Scientist: The target is a YfcL family protein from Pistricoccus aurantiacus: MSHPQRCEPIIRHVKISFQDTGDHDTMTDPLADRAAAIHEALRHMENHADEDQLFALGYLIPQVPLVMEMAEYEPENVEPEDFDALFAEWLEGTFAEDAMSPQDRGQILMLWLEACQLADAA

The starting nanobody, numbered sequentially along its chain: QVQLVESGGGLVQPGGSLRLSCAASGSRFGRLGMGWYRQAPGKQRELVAHIIIGSYTNYADSVKGRFTISRDNAKNTVYLQMNSLKPEDTAVYYCNELLVPPGTGEPPKEPPGDSWGQGTQVTVSS

Structure prediction before any mutation:
Amino acid sequence: MSHPQRCEPIIRHVKISFQDTGDHDTMTDPLADRAAAIHEALRHMENHADEDQLFALGYLIPQVPLVMEMAEYEPENVEPEDFDALFAEWLEGTFAEDAMSPQDRGQILMLWLEACQLADAA
Amino acid sequence: QVQLVESGGGLVQPGGSLRLSCAASGSRFGRLGMGWYRQAPGKQRELVAHIIIGSYTNYADSVKGRFTISRDNAKNTVYLQMNSLKPEDTAVYYCNELLVPPGTGEPPKEPPGDSWGQGTQVTVSS
């Protein structure tokens, strides 16, 4: 069943396997580029993190490539900022599934914002 | 870049209510964090509420229980519902993005001075 009606990338339950073959006819993918920049920012933050940030960063980092693996979109129809919105939707679902405490959600979201802002500077 | 236009202010009696709107123009509204700030005459601007994603909210102690921040991403708009208004709430209200200091536990920072809109005046007076 389709999720929100906004013009944005969506997460589907199962990808069609042939779409995962790496058949790429363009070099430009704004969503993948944004995800990679944010992923790099998060890994940089992890290398400099205090011990009290390690759980939140460990929660965030593996989800970036997972969201990109599950995303369905056409590269010509998206902008980099659409990744931020897609990931935010993913996080809300994951928080609910994990019964995440409000304190942990707040910490995770603040680190996510920091990573987005670092990626903006890159 | 994003341009932000505040509206909904006005003159209201103590105990009254107002709903402020912050309309964003541009393609970057998908950022996760937005805040409402206020500046009373002769005082520094202060963050009164912020929202991350669609529902993670935080409030200054002085407005907790009276103000509610929300956002509608389809309309690129952030709202501030202000109830039980007091004379001390009199200020110009602004919206803006949050800036998050790196890994310090400090509150979000104010964006730079050239990023602010005109704000909307709220006056609570009998």

Colleague: All structures and binding changes here are computed, not measured.

Scientist: Does Pro108→Ile in the binder's CDR3 make it stick better?

Colleague: No, predicted binding stays roughly level, so the parent stays. Isoleucine loses proline's packing against target Met110, but binder Pro107 takes it up, perhaps compensating. Binder Tyr56 also loses a hydrogen bond to target Arg105.

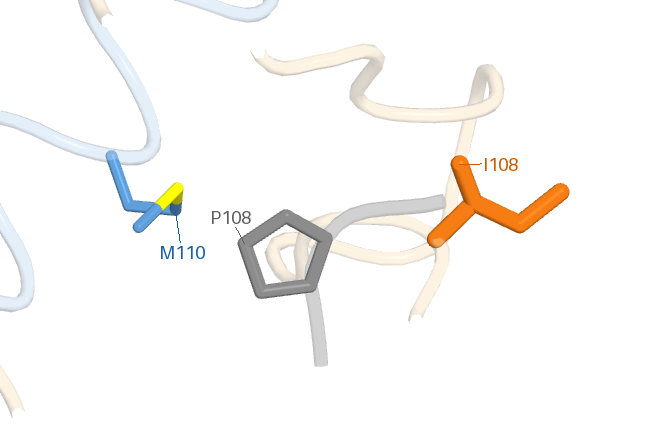
Pro108→Ile near target Met110, with the old side chain gray, the new one orange and target residues blue. The close-ups each come from a single predicted structure, whose polar contacts are dashed; the text counts only contacts that most of the models share.

Scientist: What would you expect from Ile53→Val/Val100→Asn?

Colleague: Expect far weaker binding, with no reliable placement on the target. In CDR2, Ile53 rests against target Ala88, Glu92 and Leu109; in CDR3, Val100 meets target Met110, Leu113 and Glu114. Shortening one and making the other polar probably erodes hydrophobic packing.

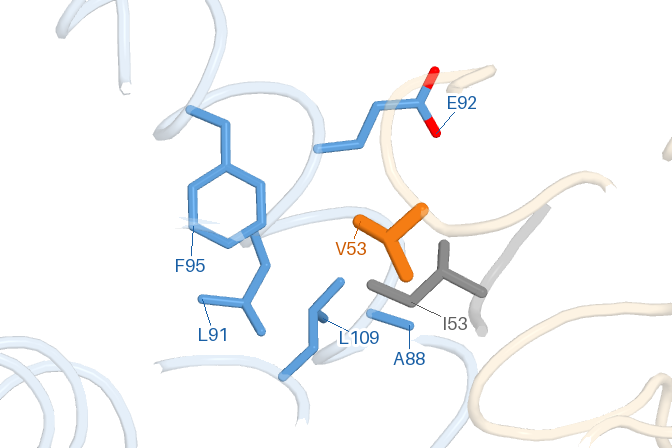
Ile53→Val among target Ala88, Glu92, Phe95 and Leu109.

Scientist: Should Gly54→Gln/Pro102→Ser improve the binder?

Colleague: Yes, improvement is expected, and this becomes the parent. The contacts hardly explain it: Gln54 only grazes target Glu92, where glycine made a backbone hydrogen bond, and Ser102 brushes target Glu114 and Leu118. Binder Ile53 takes over packing against target Phe95 from binder Tyr56.

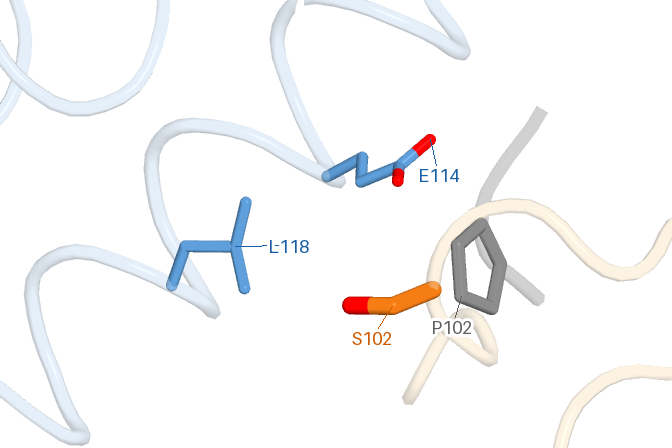
Pro102→Ser near target Glu114 and Leu118.

Scientist: Imagine Gly33→Ser/Ile52→Ser/Ile53→Thr/Ser55→Asn. How would its affinity compare?

Colleague: Predicted affinity is far lower, and the docking is uncertain. The two CDR2 isoleucines cover target Phe95, Leu109 and Leu113, a greasy patch that small polar replacements probably suit poorly. The edits at 33 and 55 could also contribute.

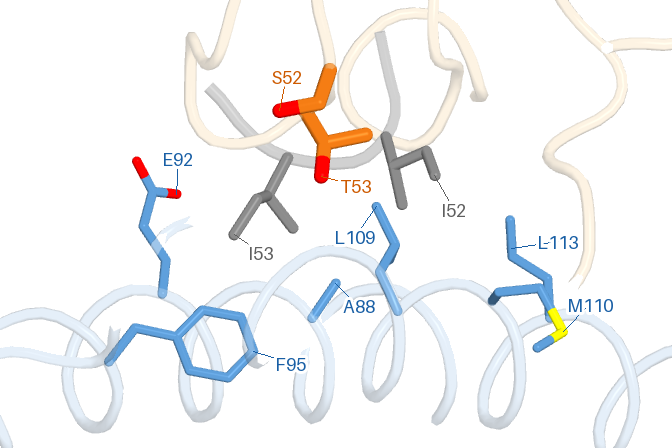
Ile52→Ser/Ile53→Thr facing target Phe95, Leu109 and Leu113.

Scientist: Does Ser55→Phe/Leu98→Phe/Val100→Pro/Ser102→Tyr help?

Colleague: No, predicted binding is much worse, with no trustworthy arrangement. Phenylalanine cannot make Ser55's side-chain hydrogen bond to target Glu92, and three new aromatic rings may crowd the interface. No single edit can be blamed.

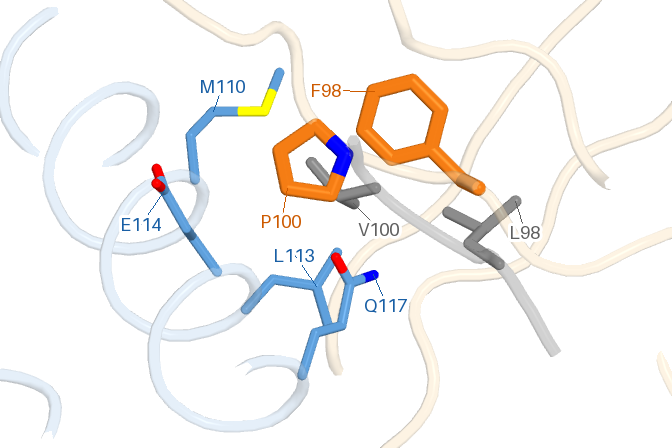
Leu98→Phe/Val100→Pro near target Met110, Leu113 and Gln117.

Scientist: What would you expect from Ile52→Leu/Gln54→Met?

Colleague: Expect much weaker binding, again without a dependable docking. Ile52 sits against target Leu109 and Leu113, while Gln54 makes little contact. Leucine is equally hydrophobic but branches differently, so shape may matter, though methionine could be responsible.

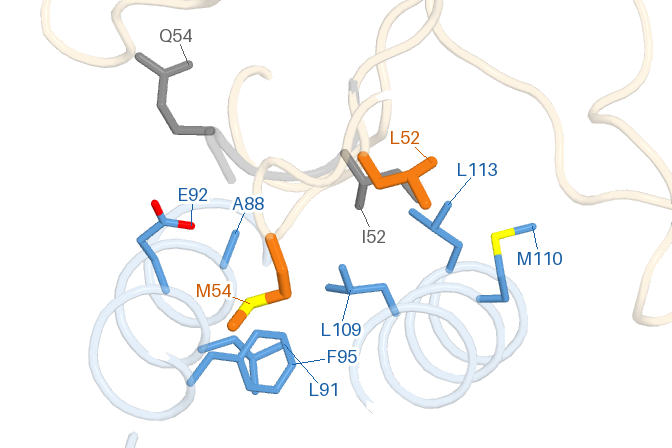
Ile52→Leu/Gln54→Met laid onto the parent's pose, near target Glu92, Leu109 and Leu113.

Scientist: Should Arg31→Leu in CDR1 bring an improvement?

Colleague: No, expect a decline. Leucine lies against target Glu81, Asp84 and Ala85 but gives up arginine's salt bridge to target Asp120. This acidic area seems to prefer a positive charge.

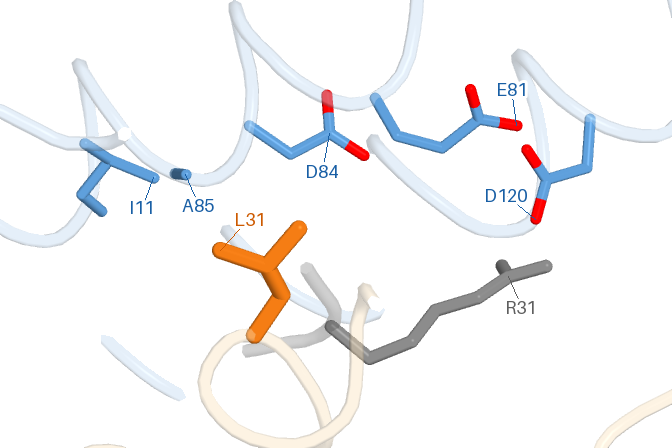
Arg31→Leu near target Glu81, Asp84, Ala85 and Asp120.

Scientist: How would Leu32→Tyr/Ile53→Gly/Gln54→Glu/Ser55→Glu compare?

Colleague: Its modelled affinity is far lower, and its placement unclear. Glycine removes the side chain covering target Phe95 and Leu109, and two glutamates may repel target Glu92. Tyrosine also adds bulk where Leu32 meets target Ala88 and Trp112.

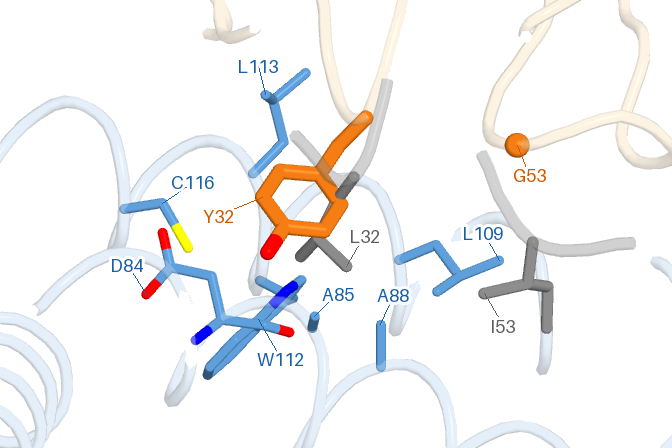
Leu32→Tyr/Ile53→Gly near target Ala88, Leu109 and Trp112.

Scientist: Does Ile53→Gly/Pro107→Ile tighten the interface?

Colleague: No, predicted binding falls sharply, and no convincing complex forms. Pro107 has no lasting target contact, so losing Ile53's packing is the likelier cause, though the edits aren't separated.

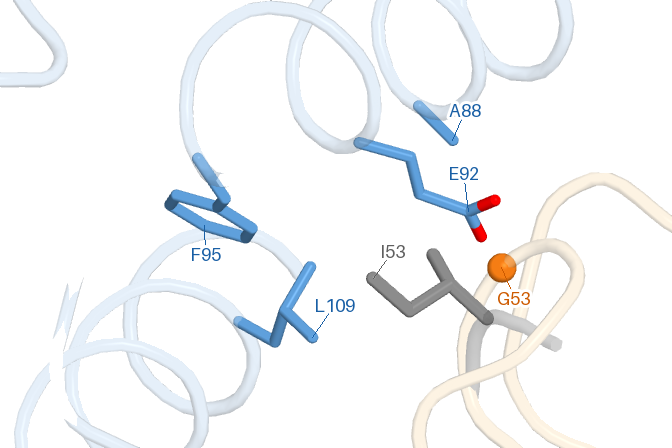
Ile53→Gly facing target Glu92, Phe95 and Leu109.

Scientist: What would you expect from Gly30→Arg?

Colleague: Expect stronger binding; this mutant is the new parent. Glycine makes no consistent contact, whereas arginine reaches from CDR1 to form a salt bridge with target Asp82 and lean on target Ala85. Complementary charge plausibly explains the gain.

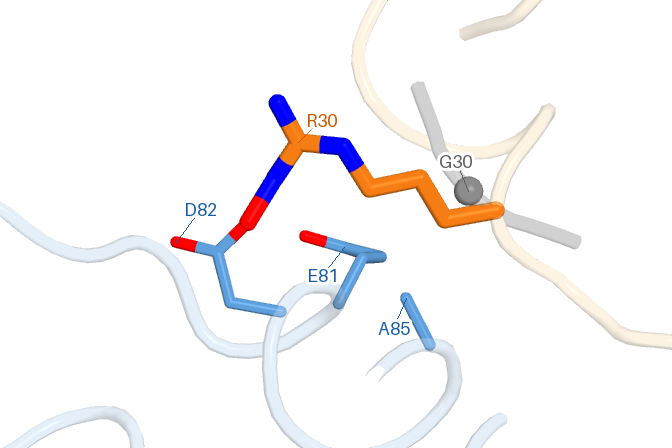
Gly30→Arg near target Glu81, Asp82 and Ala85.

Scientist: Should we expect improvement from Pro101→Gly?

Colleague: No, a decline is predicted. Both residues only skim target Glu114, but contacts vanish elsewhere, including binder Ile53's with target Phe95 and binder Tyr56's with target Arg105. Glycine may loosen CDR3 in this parent.

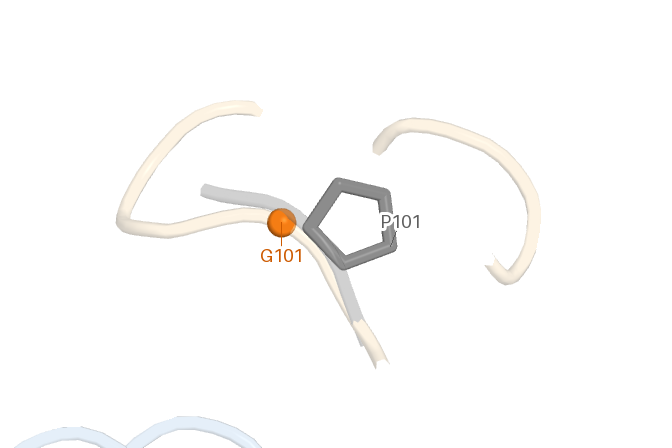
Pro101→Gly, with no target residue close enough to be drawn.

Scientist: Picture Leu32→Asn/Ile52→Val/Gln54→Arg/Tyr56→Leu. How does it compare?

Colleague: Expected affinity is much lower, with no credible docking. Ile52 covers target Leu109, Met110 and Leu113, and Tyr56 lies across target Arg105, Gly106 and Leu109. Shrinking both may leave that helix poorly covered, although the other edits cloud the picture.

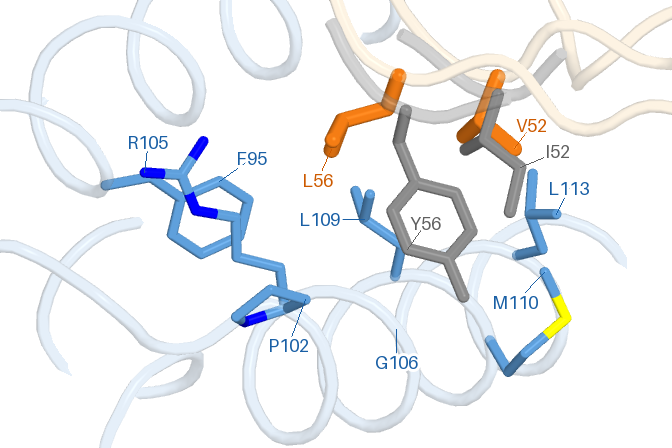
Ile52→Val/Tyr56→Leu near target Arg105, Leu109 and Leu113.

Scientist: Does Arg31→Tyr/Ser55→Arg make it stick better?

Colleague: No, modelled binding is far worse. Arg55 trades serine's hydrogen bonds with target Glu92 for a salt bridge. Tyr31 loses the bridges to target Asp84 and Asp120, and binder Arg30 loses its own to target Asp82. One new charge pair apparently cannot offset that.

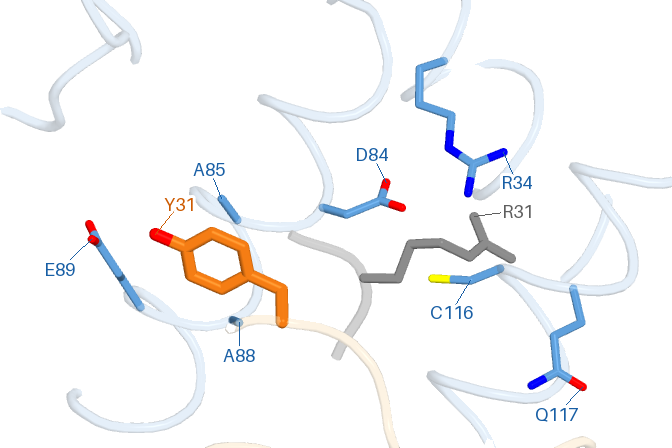
Arg31→Tyr near target Arg34, Asp84 and Ala85.

Scientist: What about Arg28→Asn/Val100→Pro/Pro101→Gly/Pro107→Glu?

Colleague: Expect stronger binding, and all four carry forward. Arg28 made only glancing contacts, whereas Asn28 hydrogen-bonds to target Asp82 and the backbone of target Glu81. Pro100 loses valine's backbone hydrogen bond to target Gln117 but nestles against target Leu113, Glu114 and Gln117. Gly101 and Glu107 make little or no contact.

Credit can't be divided. Gly101 hurt alone and Pro100 appeared in a poorer mutant, so context seems to matter; proline at 100 may restore stiffness lost at 101.

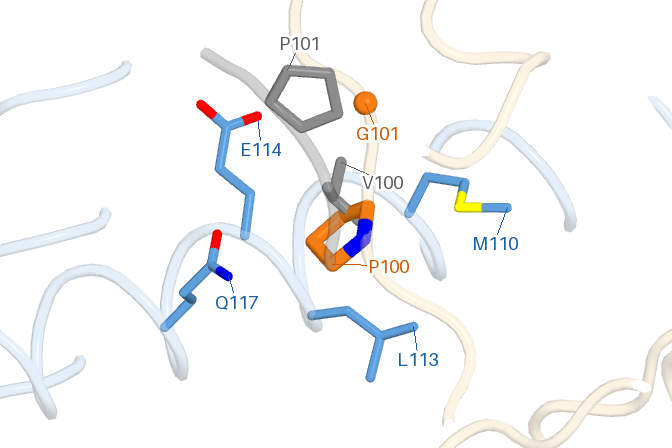
Val100→Pro/Pro101→Gly near target Leu113, Glu114 and Gln117.

Scientist: Should Pro100→Asn improve on that?

Colleague: No, expect a steep decline. Asparagine hydrogen-bonds to the backbone of target Met110 but loses proline's packing on target Leu113 and Gln117. Since valine also sat against Leu113, this position probably wants a compact nonpolar side chain.

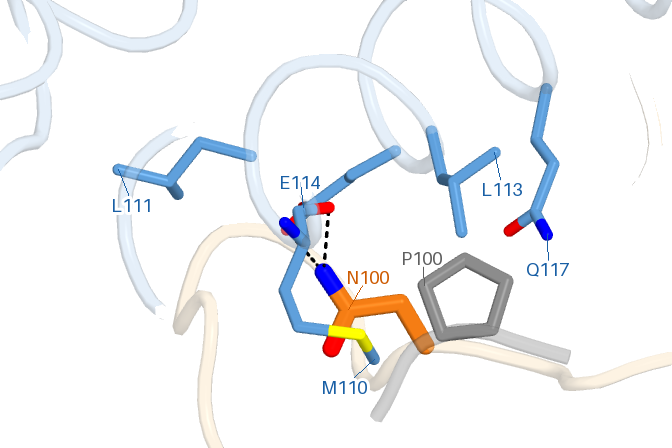
Pro100→Asn near target Met110, Leu113 and Gln117.

Scientist: How would Asn28→Arg/Ile53→Thr/Gln54→Glu/Glu107→Pro compare?

Colleague: Predicted affinity is far lower. Thr53 gains a hydrogen bond to target Glu92 but loses isoleucine's hydrophobic packing. Binder residues 54 and 55 lose their backbone bonds to that glutamate, perhaps through charge repulsion. Arg28 swaps asparagine's hydrogen bonds for a salt bridge to target Asp120, and position 107 stays out of contact.

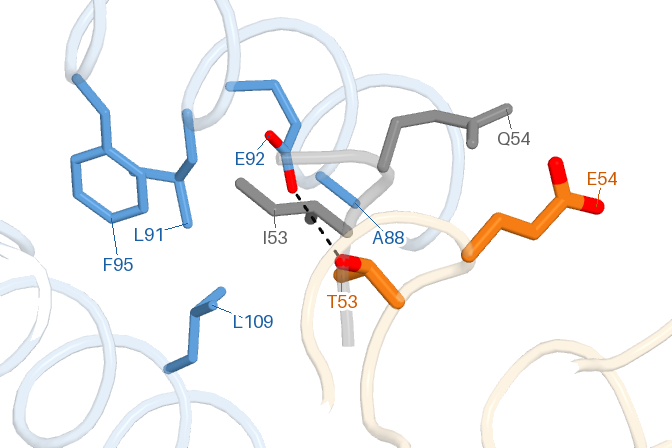
Ile53→Thr/Gln54→Glu near target Glu92, Phe95 and Leu109.

Scientist: Does Asn28→Gln help?

Colleague: No, predicted binding is about the same, so Asn28 stays. Glutamine loses the bond to target Glu81's backbone but still rests on that residue and hydrogen-bonds to target Asp82. Either amide seems to fit.

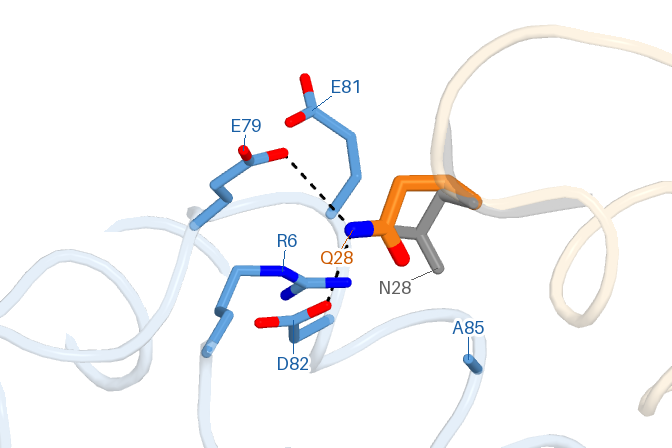
Asn28→Gln near target Glu81 and Asp82.

Scientist: What would you expect from Leu99→Arg?

Colleague: Expect stronger binding, so the edit is kept. Neither side chain holds a steady target contact from this CDR3 position, so the contacts don't explain it. Longer-range attraction to the acidic target is one possibility.

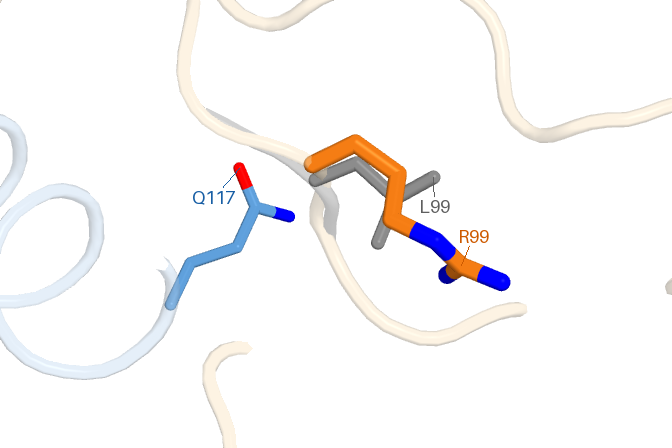
Leu99→Arg near target Gln117.

Scientist: Which design comes out best overall?

Colleague: That last mutant, predicted to bind far better than the start, with a confidently modelled interface. It carries Arg28→Asn/Gly30→Arg/Gly54→Gln/Leu99→Arg/Val100→Pro/Pro101→Gly/Pro102→Ser/Pro107→Glu.

Its sequence: QVQLVESGGGLVQPGGSLRLSCAASGSNFRRLGMGWYRQAPGKQRELVAHIIIQSYTNYADSVKGRFTISRDNAKNTVYLQMNSLKPEDTAVYYCNELRPGSGTGEEPKEPPGDSWGQGTQVTVSS

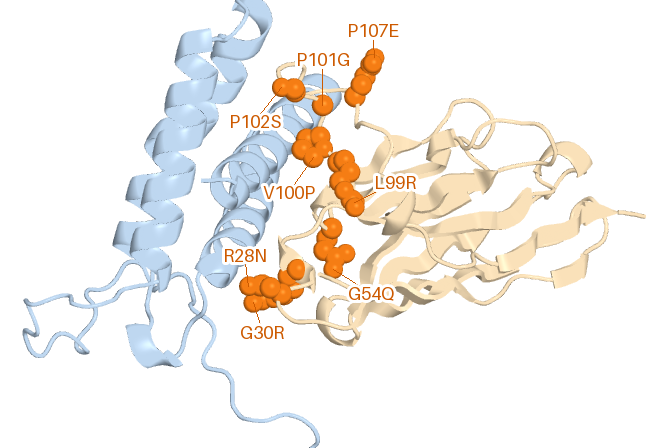
The final complex, with the target pale blue, the binder pale orange and side chains that differ from the start as orange spheres.

Scientist: So what does this target want from a binder?

Colleague: The predictions favor hydrophobic cover over target Phe95, Leu109, Met110 and Leu113, supplied by binder Ile52, Ile53, Tyr56 and Pro100. Beside that, binder Ser55 and the backbone of Gln54 hydrogen-bond to target Glu92.

In CDR1 they favor an amide at 28 and arginines at 30 and 31. In the final model, Arg30 pairs with target Glu8 and Glu89, and Arg31 with target Asp84 and Asp120. Arginine at 99 is also favored, for unclear reasons.

They argue against asparagine at 100 and against removing the charge at 31. Smaller or polar residues at 52 and 53, and acids beside target Glu92, also look unfavorable, though those appear only in combined edits. A new hydrogen bond is unlikely to repay lost hydrophobic packing here.